# Mutating a minibinder against an N-acetyltransferase domain-containing protein

The target is an N-acetyltransferase domain-containing protein from Oceanospirillaceae.

Target sequence: MDFKIEATNCLDFSDAELSELLTEVYVGEGYVGAEQAATMFKAATVRSRGKIITASHESHQSLAGLVIMVPPTSNARKLAKEDEVEVHLLAVKKDYRNNNLGHRLLSELILQAQNEGYNKIILWTQSSMIAAQKLYSKLGFVHESNFEAKGLDFYLYTRSL

Starting binder: MKYYTLEEAREELERLHEERGVSKEAIDRYWSRIKRFAEEGFPYYFFFYDENGNLLLFGASYR

Here is the predicted structure of the unmutated complex.
Amino acid sequence: MDFKIEATNCLDFSDAELSELLTEVYVGEGYVGAEQAATMFKAATVRSRGKIITASHESHQSLAGLVIMVPPTSNARKLAKEDEVEVHLLAVKKDYRNNNLGHRLLSELILQAQNEGYNKIILWTQSSMIAAQKLYSKLGFVHESNFEAKGLDFYLYTRSL
Amino acid sequence: MKYYTLEEAREELERLHEERGVSKEAIDRYWSRIKRFAEEGFPYYFFFYDENGNLLLFGASYR
Repeated sequence: MDFKIEATNCLDFSDAELSELLTEVYVGEGYVGAEQAATMFKAATVRSRGKIITASHESHQSLAGLVIMVPPTSNARKLAKEDEVEVHLLAVKKDYRNNNLGHRLLSELILQAQNEGYNKIILWTQSSMIAAQKLYSKLGFVHESNFEAKGLDFYLYTRSL
Repeated sequence: MKYYTLEEAREELERLHEERGVSKEAIDRYWSRIKRFAEEGFPYYFFFYDENGNLLLFGASYR
């Protein structure tokens, strides 16, 4: 099964496909409630966060996954300093998992951040998300901080570029 | 981001109680969590507030 990774801001895929992918992953896995998702995953809101990198199935030309590189100038920025970017909304459709797409999406994000001259990538993930933590470590992210927000524990990871 | 020492973090929590009216029960819970971060080996601590001065998150860092 062949996949294509592109940093084209998800322009080849409809607003519905974009929103449905994020809803399937985040609501389907229990990370976000359905009511919250209806606002949070509106395509215009998602596209305004930053640069969208997509994974697509080449034969079917279907959206398989995405990740967002969020620059420090974005209204969606939470923690990044002026020379840093954030990783938001890494998602891979359930049917396309075990195809290394999370790794490939993050590898492309790292390359994009390097090419744009940023010095560091920052992200955070819930402490319970073991698979995500293993992926970040494999790609050279370092566990730097722990924090609590709204009673949930998060691990913060950074990667120098 | 301002990083606190452990002692400064304790002082900041007392300030939240005294100046912002955060309940003693909440302060005790936050301090308990911060002490656990210290036991895990973190040397630095941080607090993030919203525009109204309410605590959004707090944590500990290696750098």

All structures and binding outcomes here come from computed interfaces rather than measurements.

## R29A+F42Y+L57M

Q: How does R29A+F42Y+L57M compare in affinity with its parent, the starting binder?

A: It is predicted to fall far short. In the parent, binder R29 forms a salt bridge with target E148, binder F42 rests against target N146, and binder L57 covers target F147 and A149. Alanine cannot keep that bridge, but the variant has no reliable placement on the target, so no single mutation can be blamed. The parent stays.

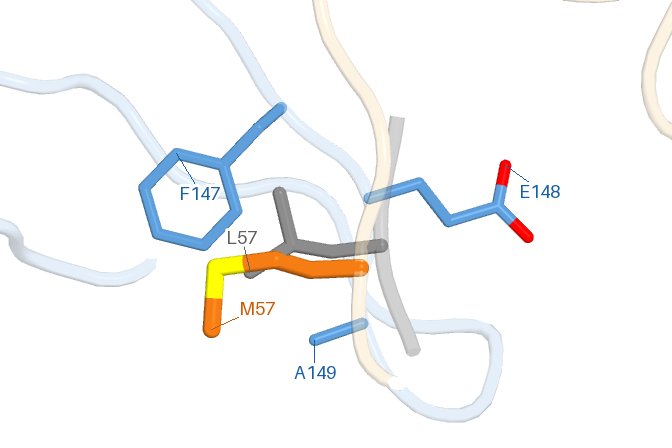
L57M beside target F147, E148 and A149, with the old side chain gray, the new one orange and target residues blue. These views use one predicted model apiece and draw its polar contacts as dashes; the text counts only contacts that most of the models share.

## F42L+L56I+F58I

Q: Can we make F42L+L56I+F58I without losing binding?

A: No, predicted binding drops sharply. F58, on the binder's second strand, pairs its backbone with target E148 and leans against it, while binder L56 only grazes the target. The variant finds no convincing fit, perhaps because it gives up aromatic rings at both 42 and 58.

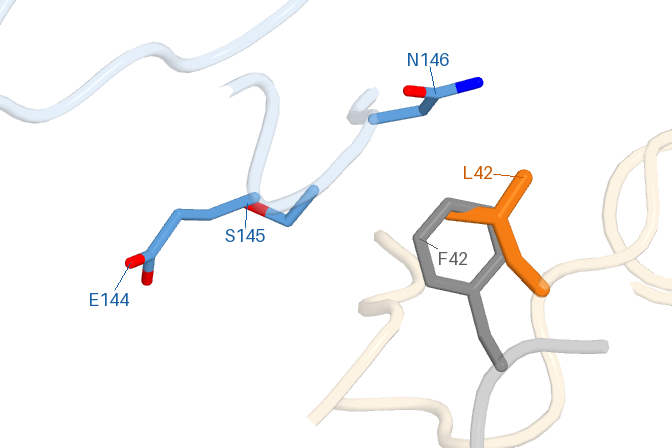
F42L near target E144, S145 and N146.

## F42M+L57Q

Q: Does F42M+L57Q improve or worsen binding?

A: It greatly worsens predicted binding, leaving the bound arrangement uncertain. Methionine replaces the binder ring beside target N146 with a flexible chain. Glutamine brings a polar amide where leucine meets target F147 and A149, a plausible mismatch with that nonpolar patch.

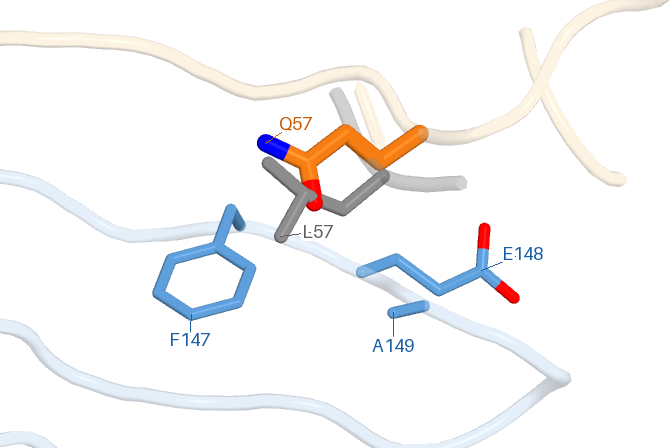
L57Q near target F147, E148 and A149.

## K2E+F37Q+S61A

Q: Would K2E+F37Q+S61A tighten or loosen the grip on the target?

A: It is expected to loosen it severely. Binder K2 makes no lasting contact, but F37, on the second helix, lies against target N146, and binder S61 hydrogen-bonds to target S145 and the E144 backbone. Losing both a ring and a hydroxyl may explain why no dependable complex emerges.

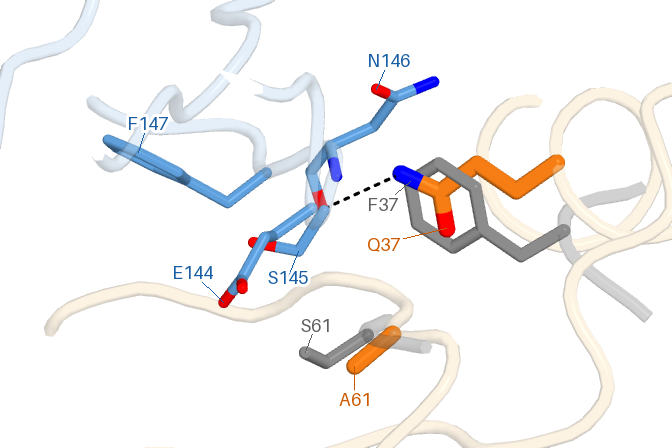
F37Q and S61A with target E144 through F147.

## F37R+G59V

Q: Where does F37R+G59V stand against the parent in affinity?

A: Far below it, by prediction. Arginine puts a charge where the binder's ring meets target N146, and valine adds bulk where binder G59 skims target N146 and F147. Either could disturb the fit, but the variant's position is too uncertain to show how.

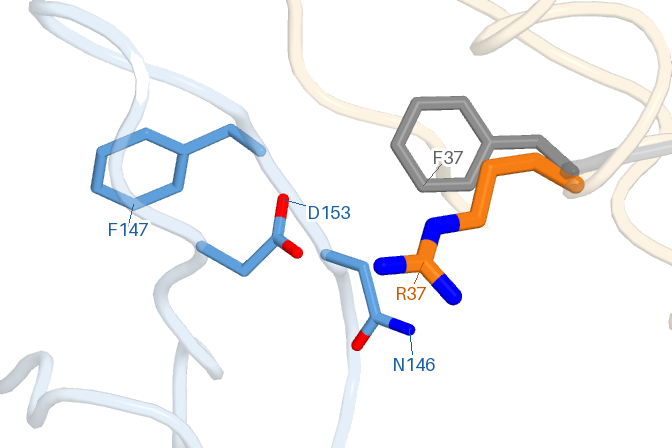
F37R laid onto the parent's pose, with target N146, F147 and D153.

## F37L+F46V

Q: Can we order F37L+F46V and expect to keep binding?

A: No, computed binding falls steeply, with no trustworthy placement. F46, on the binder's first strand, sits against target S145 and F147. Both replacements remain hydrophobic but are smaller, which suggests that reach or shape matters as well as greasiness.

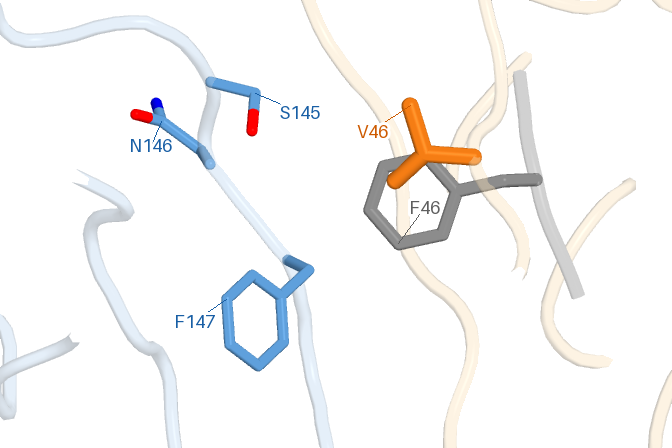
F46V beside target S145, N146 and F147.

## R29K+S61H

Q: Is binding better or worse with R29K+S61H?

A: Much worse in the prediction, and the new contacts cannot be read reliably. Lysine keeps the positive charge that binder R29 offers target E148, though with different geometry. Histidine may be too bulky to reproduce serine's hydrogen bonds to target E144 and S145.

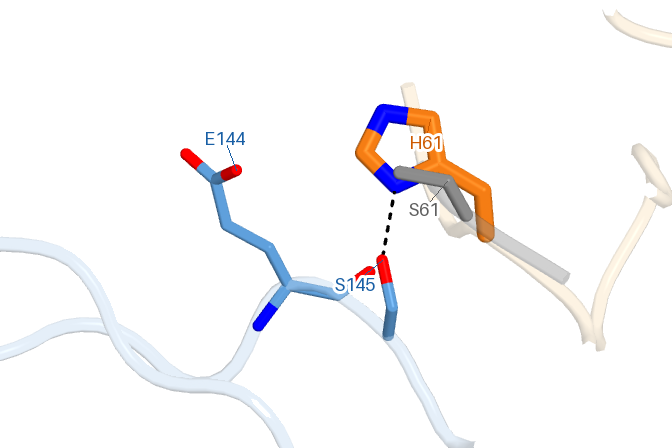
S61H beside target E144 and S145.

## F37L+F58H+G59D

Q: Does F37L+F58H+G59D strengthen or weaken the hold?

A: It weakens the modelled hold drastically. Along with shrinking binder residue 37, it puts a more polar ring beside target E148 and an acid next door. Repulsion from that glutamate is possible, although there is no credible complex in which to check.

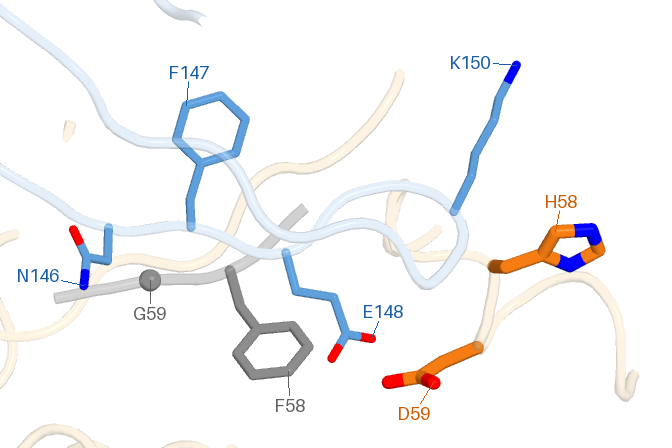
F58H and G59D laid onto the parent's pose, with target N146, F147, E148 and K150.

## F37L+Y62R

Q: How does the affinity of F37L+Y62R compare with the parent's?

A: It is predicted to fall short. Binder L37 still touches target N146. Binder R62 keeps the backbone pairing with target E144 and adds a hydrogen bond to the target H143 backbone, but loses tyrosine's packing against E144. Binder R33 also gains a salt bridge to target E148. The added polar contacts apparently do not repay the loss of the rings.

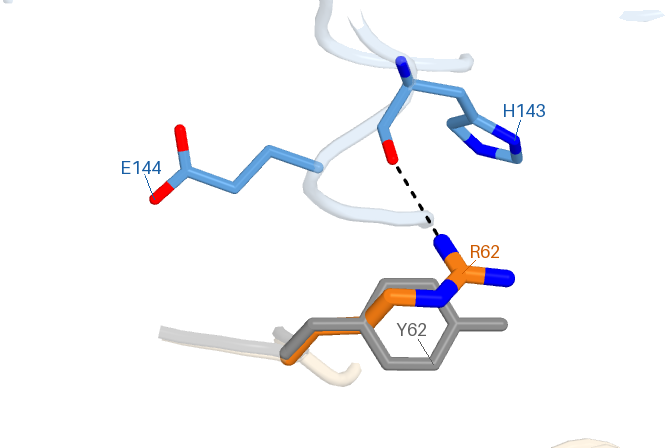
Y62R with target H143 and E144.

## F37Q+F58Y

Q: Can we adopt F37Q+F58Y at no cost to binding?

A: No, binding is expected to drop. Binder Y58 keeps phenylalanine's contacts with target E148 and adds a hydrogen bond, and binder R33 settles against E148 too. However, binder Q37 hardly meets target N146, and binder F48 loses its packing against target L79. Those losses may outweigh the gains, and the starting binder remains the parent.

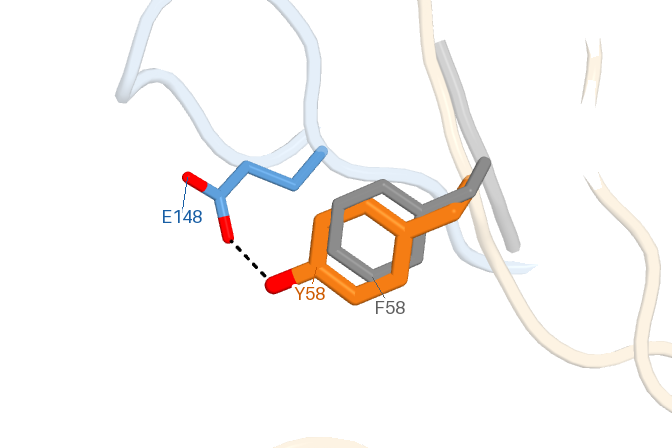
F58Y beside target E148.

## F42Y+L57M+G59T

Q: Does F42Y+L57M+G59T help or hurt binding?

A: It hurts predicted binding badly, and no clear fit is found. Threonine may crowd the space between binder G59 and target N146 and F147. Yet F42Y+L57M also appears in the first variant, so altered packing at those positions is equally plausible.

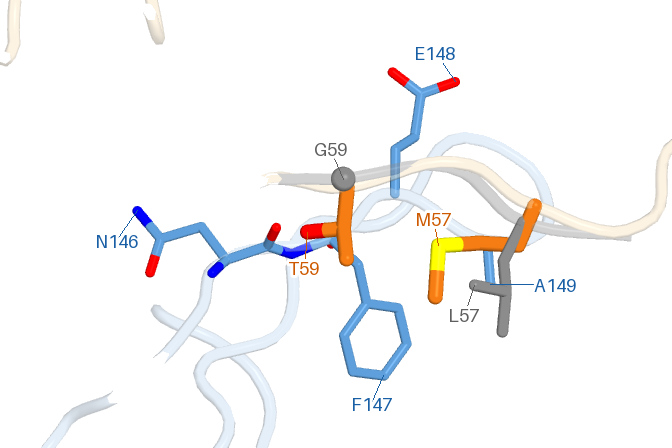
L57M and G59T laid onto the parent's pose, with target N146 through A149.

## F48I+L57E

Q: Would F48I+L57E make the grip tighter or looser?

A: Far looser, as modelled, with no settled binding position. Isoleucine removes the binder ring that touches target L79. Glutamate replaces the leucine against target F147 and A149, where burying a charge would probably be costly.

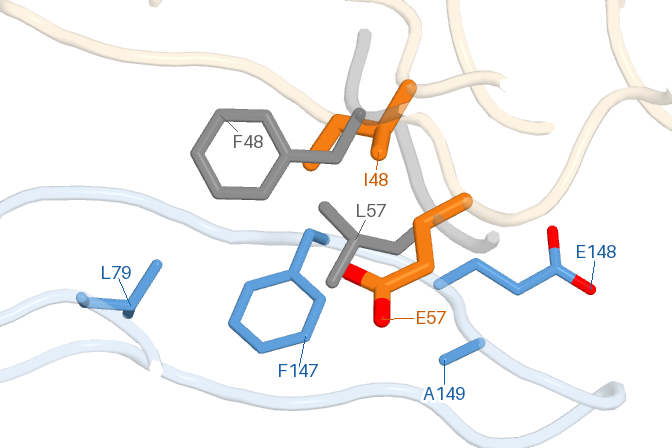
L57E and F48I with target L79, F147, E148 and A149.

## R29H+F37W

Q: How does R29H+F37W measure up to the parent in affinity?

A: It is predicted to outperform it. Binder W37 keeps the contact with target N146, and its larger ring also reaches F147. Binder H29 trades the salt bridge with target E148 for a hydrogen bond and packing, while binder R33 now bridges to target E148 as well as D153. Binder F48 loses its contact with target L79. Broader packing with charge pairing preserved may explain the gain, though neither mutation is tested alone. This variant becomes the parent.

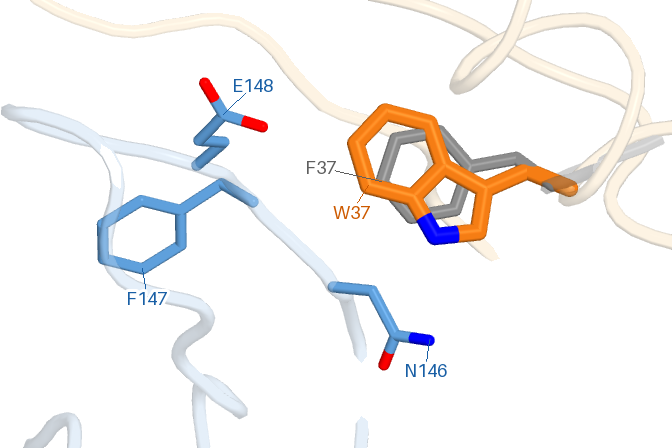
F37W with target N146, F147 and E148.

## L57I+F58Y+A60F

Q: Can we add L57I+F58Y+A60F to the new parent without sacrificing binding?

A: No, a large loss is predicted, and the binder cannot be placed with confidence. All three sit on its second strand, where A60 pairs its backbone with target N146. A bulky ring there might disrupt the pairing, and isoleucine might fit target F147 and A149 less well.

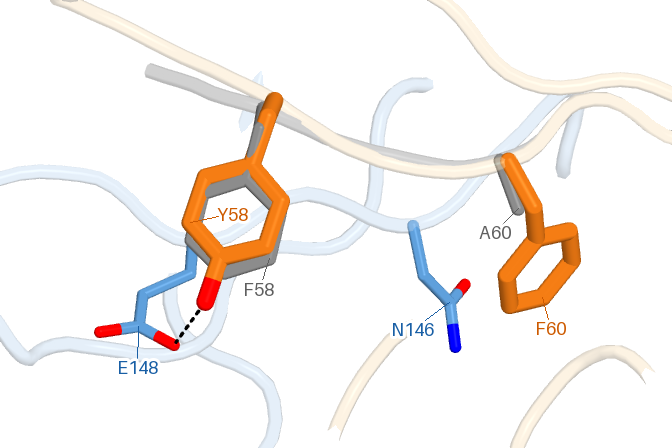
F58Y and A60F with target N146 and E148.

## F46M+G59Y

Q: Will F46M+G59Y improve binding or worsen it?

A: It worsens computed binding greatly. Methionine removes the binder ring against target S145 and F147, while tyrosine needs far more room than glycine near target N146. Crowding is a reasonable guess, but the modelled complex is too doubtful to confirm it.

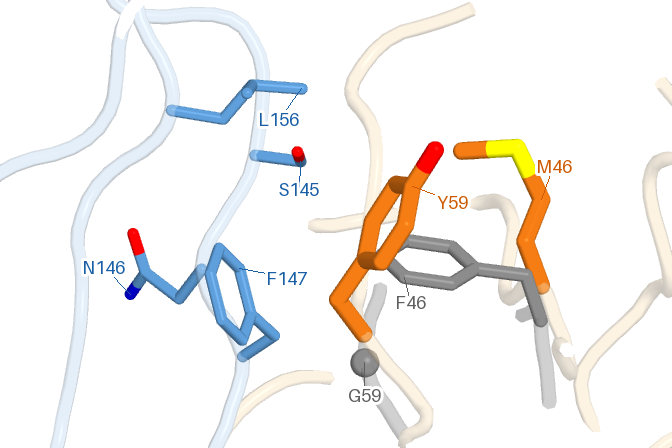
G59Y and F46M with target S145, N146, F147 and L156.

## F42L+F58Y+S61D

Q: Does F42L+F58Y+S61D tighten or loosen the hold?

A: It is predicted to loosen it a great deal. Binder L42 still meets target N146, binder Y58 adds a hydrogen bond to target E148, and binder F48 regains target L79. Binder D61 keeps the hydrogen bond to target S145 but loses the one to the E144 backbone. Aspartate lacks serine's hydroxyl donor and brings negative charge near a glutamate, making it a plausible culprit.

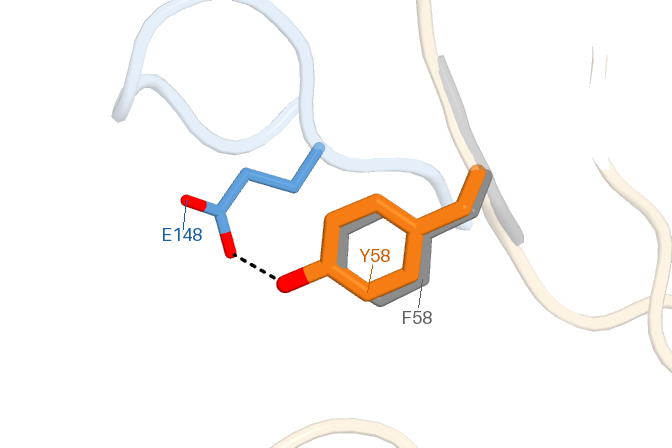
F58Y next to target E148.

## F46L+F58S

Q: How does F46L+F58S compare with the parent in affinity?

A: Its computed affinity falls far short, and its placement is unresolved. Leucine offers target S145 and F147 less surface than the binder's phenylalanine, and serine offers target E148 very little. Lost aromatic packing is again a likely cause.

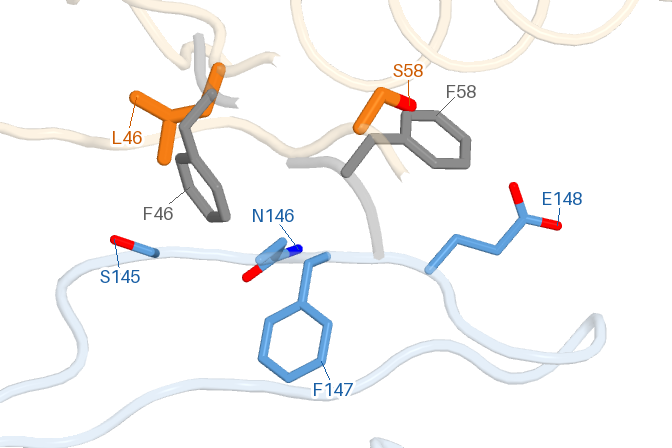
F58S and F46L with target S145 through E148.

## W37F+R63E

Q: Can we order W37F+R63E without giving up binding?

A: No, predicted binding drops heavily. Binder F37 touches target N146 but no longer reaches F147. Binder R63 lies against target E144, and glutamate in its place brings two negative charges together. Both changes probably contribute, and neither is kept.

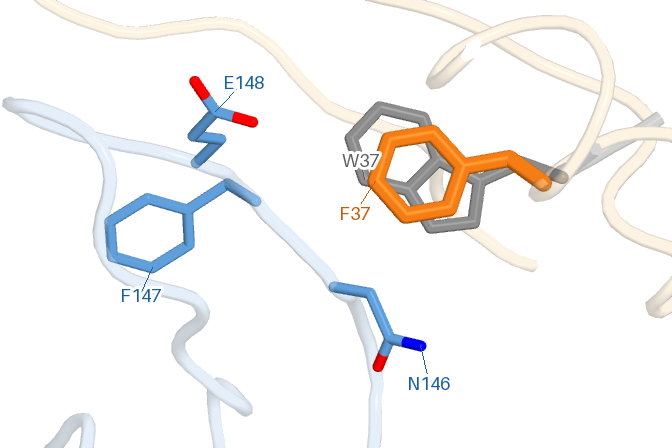
W37F with target N146, F147 and E148.

## R33K+F48L+S61T

Q: Does R33K+F48L+S61T improve or worsen binding?

A: It improves predicted binding. Binder K33 retains the salt bridges to target E148 and D153. Binder F48 only brushes target K78 in the parent, and leucine there makes no persistent contact. Binder T61 keeps serine's hydrogen bonds and adds packing against target S145. Threonine's extra methyl group is an appealing explanation, though it is not tested separately. All three mutations are kept.

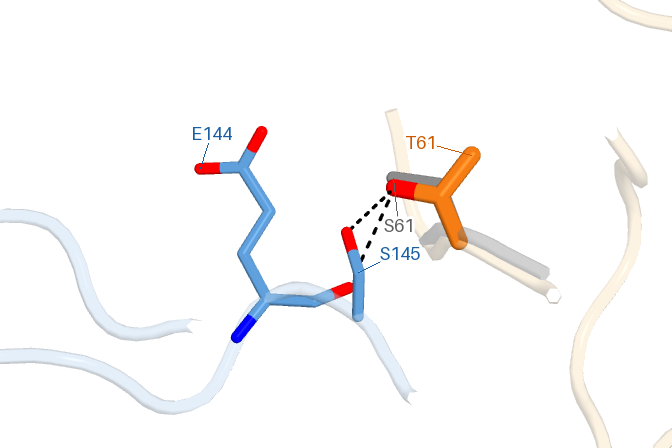
S61T with target E144 and S145.

## R29H+R33K+F37W+F48L+S61T

The best design carries these five mutations. Its interface is modelled with confidence, and it is predicted to bind far better than the starting binder.

Final sequence: MKYYTLEEAREELERLHEERGVSKEAIDHYWSKIKRWAEEGFPYYFFLYDENGNLLLFGATYR

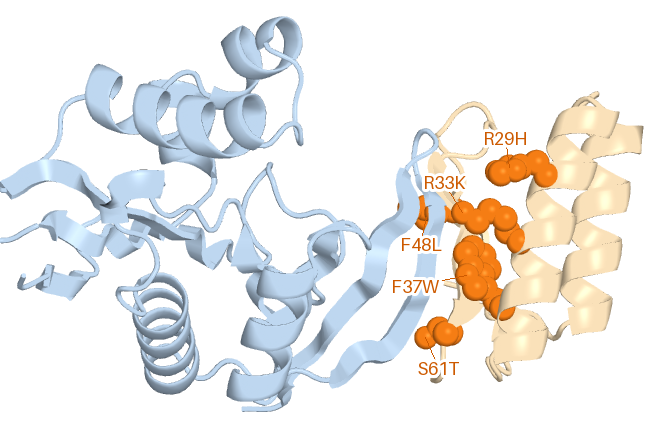
The whole final complex, with the target pale blue, the binder pale orange and side chains that differ from the start as orange spheres.

## What this target wants from a binder

The predictions favor a binder that runs along the target's strand from E144 to A149, with binder F58, A60 and Y62 making backbone hydrogen bonds to target E148, N146 and E144, respectively.

Around that pairing, they favor broad nonpolar side chains: tryptophan at binder 37 over target N146 and F147, phenylalanines at binder 42, 46 and 58, and leucine at binder 57 against target F147 and A149. The preferred polar partners are a positive charge at binder 33 for target E148 and D153, a hydrogen-bonding residue at binder 29 for target E148, and a small hydroxyl side chain at binder 61 for target E144 and S145. Contact from binder 48 appears dispensable.

The predictions argue against acids at binder 57, 59, 61 and 63, added bulk at 59 and 60, and smaller replacements for the central aromatic rings. Because every variant combines mutations, these preferences are inferred from patterns across the variants.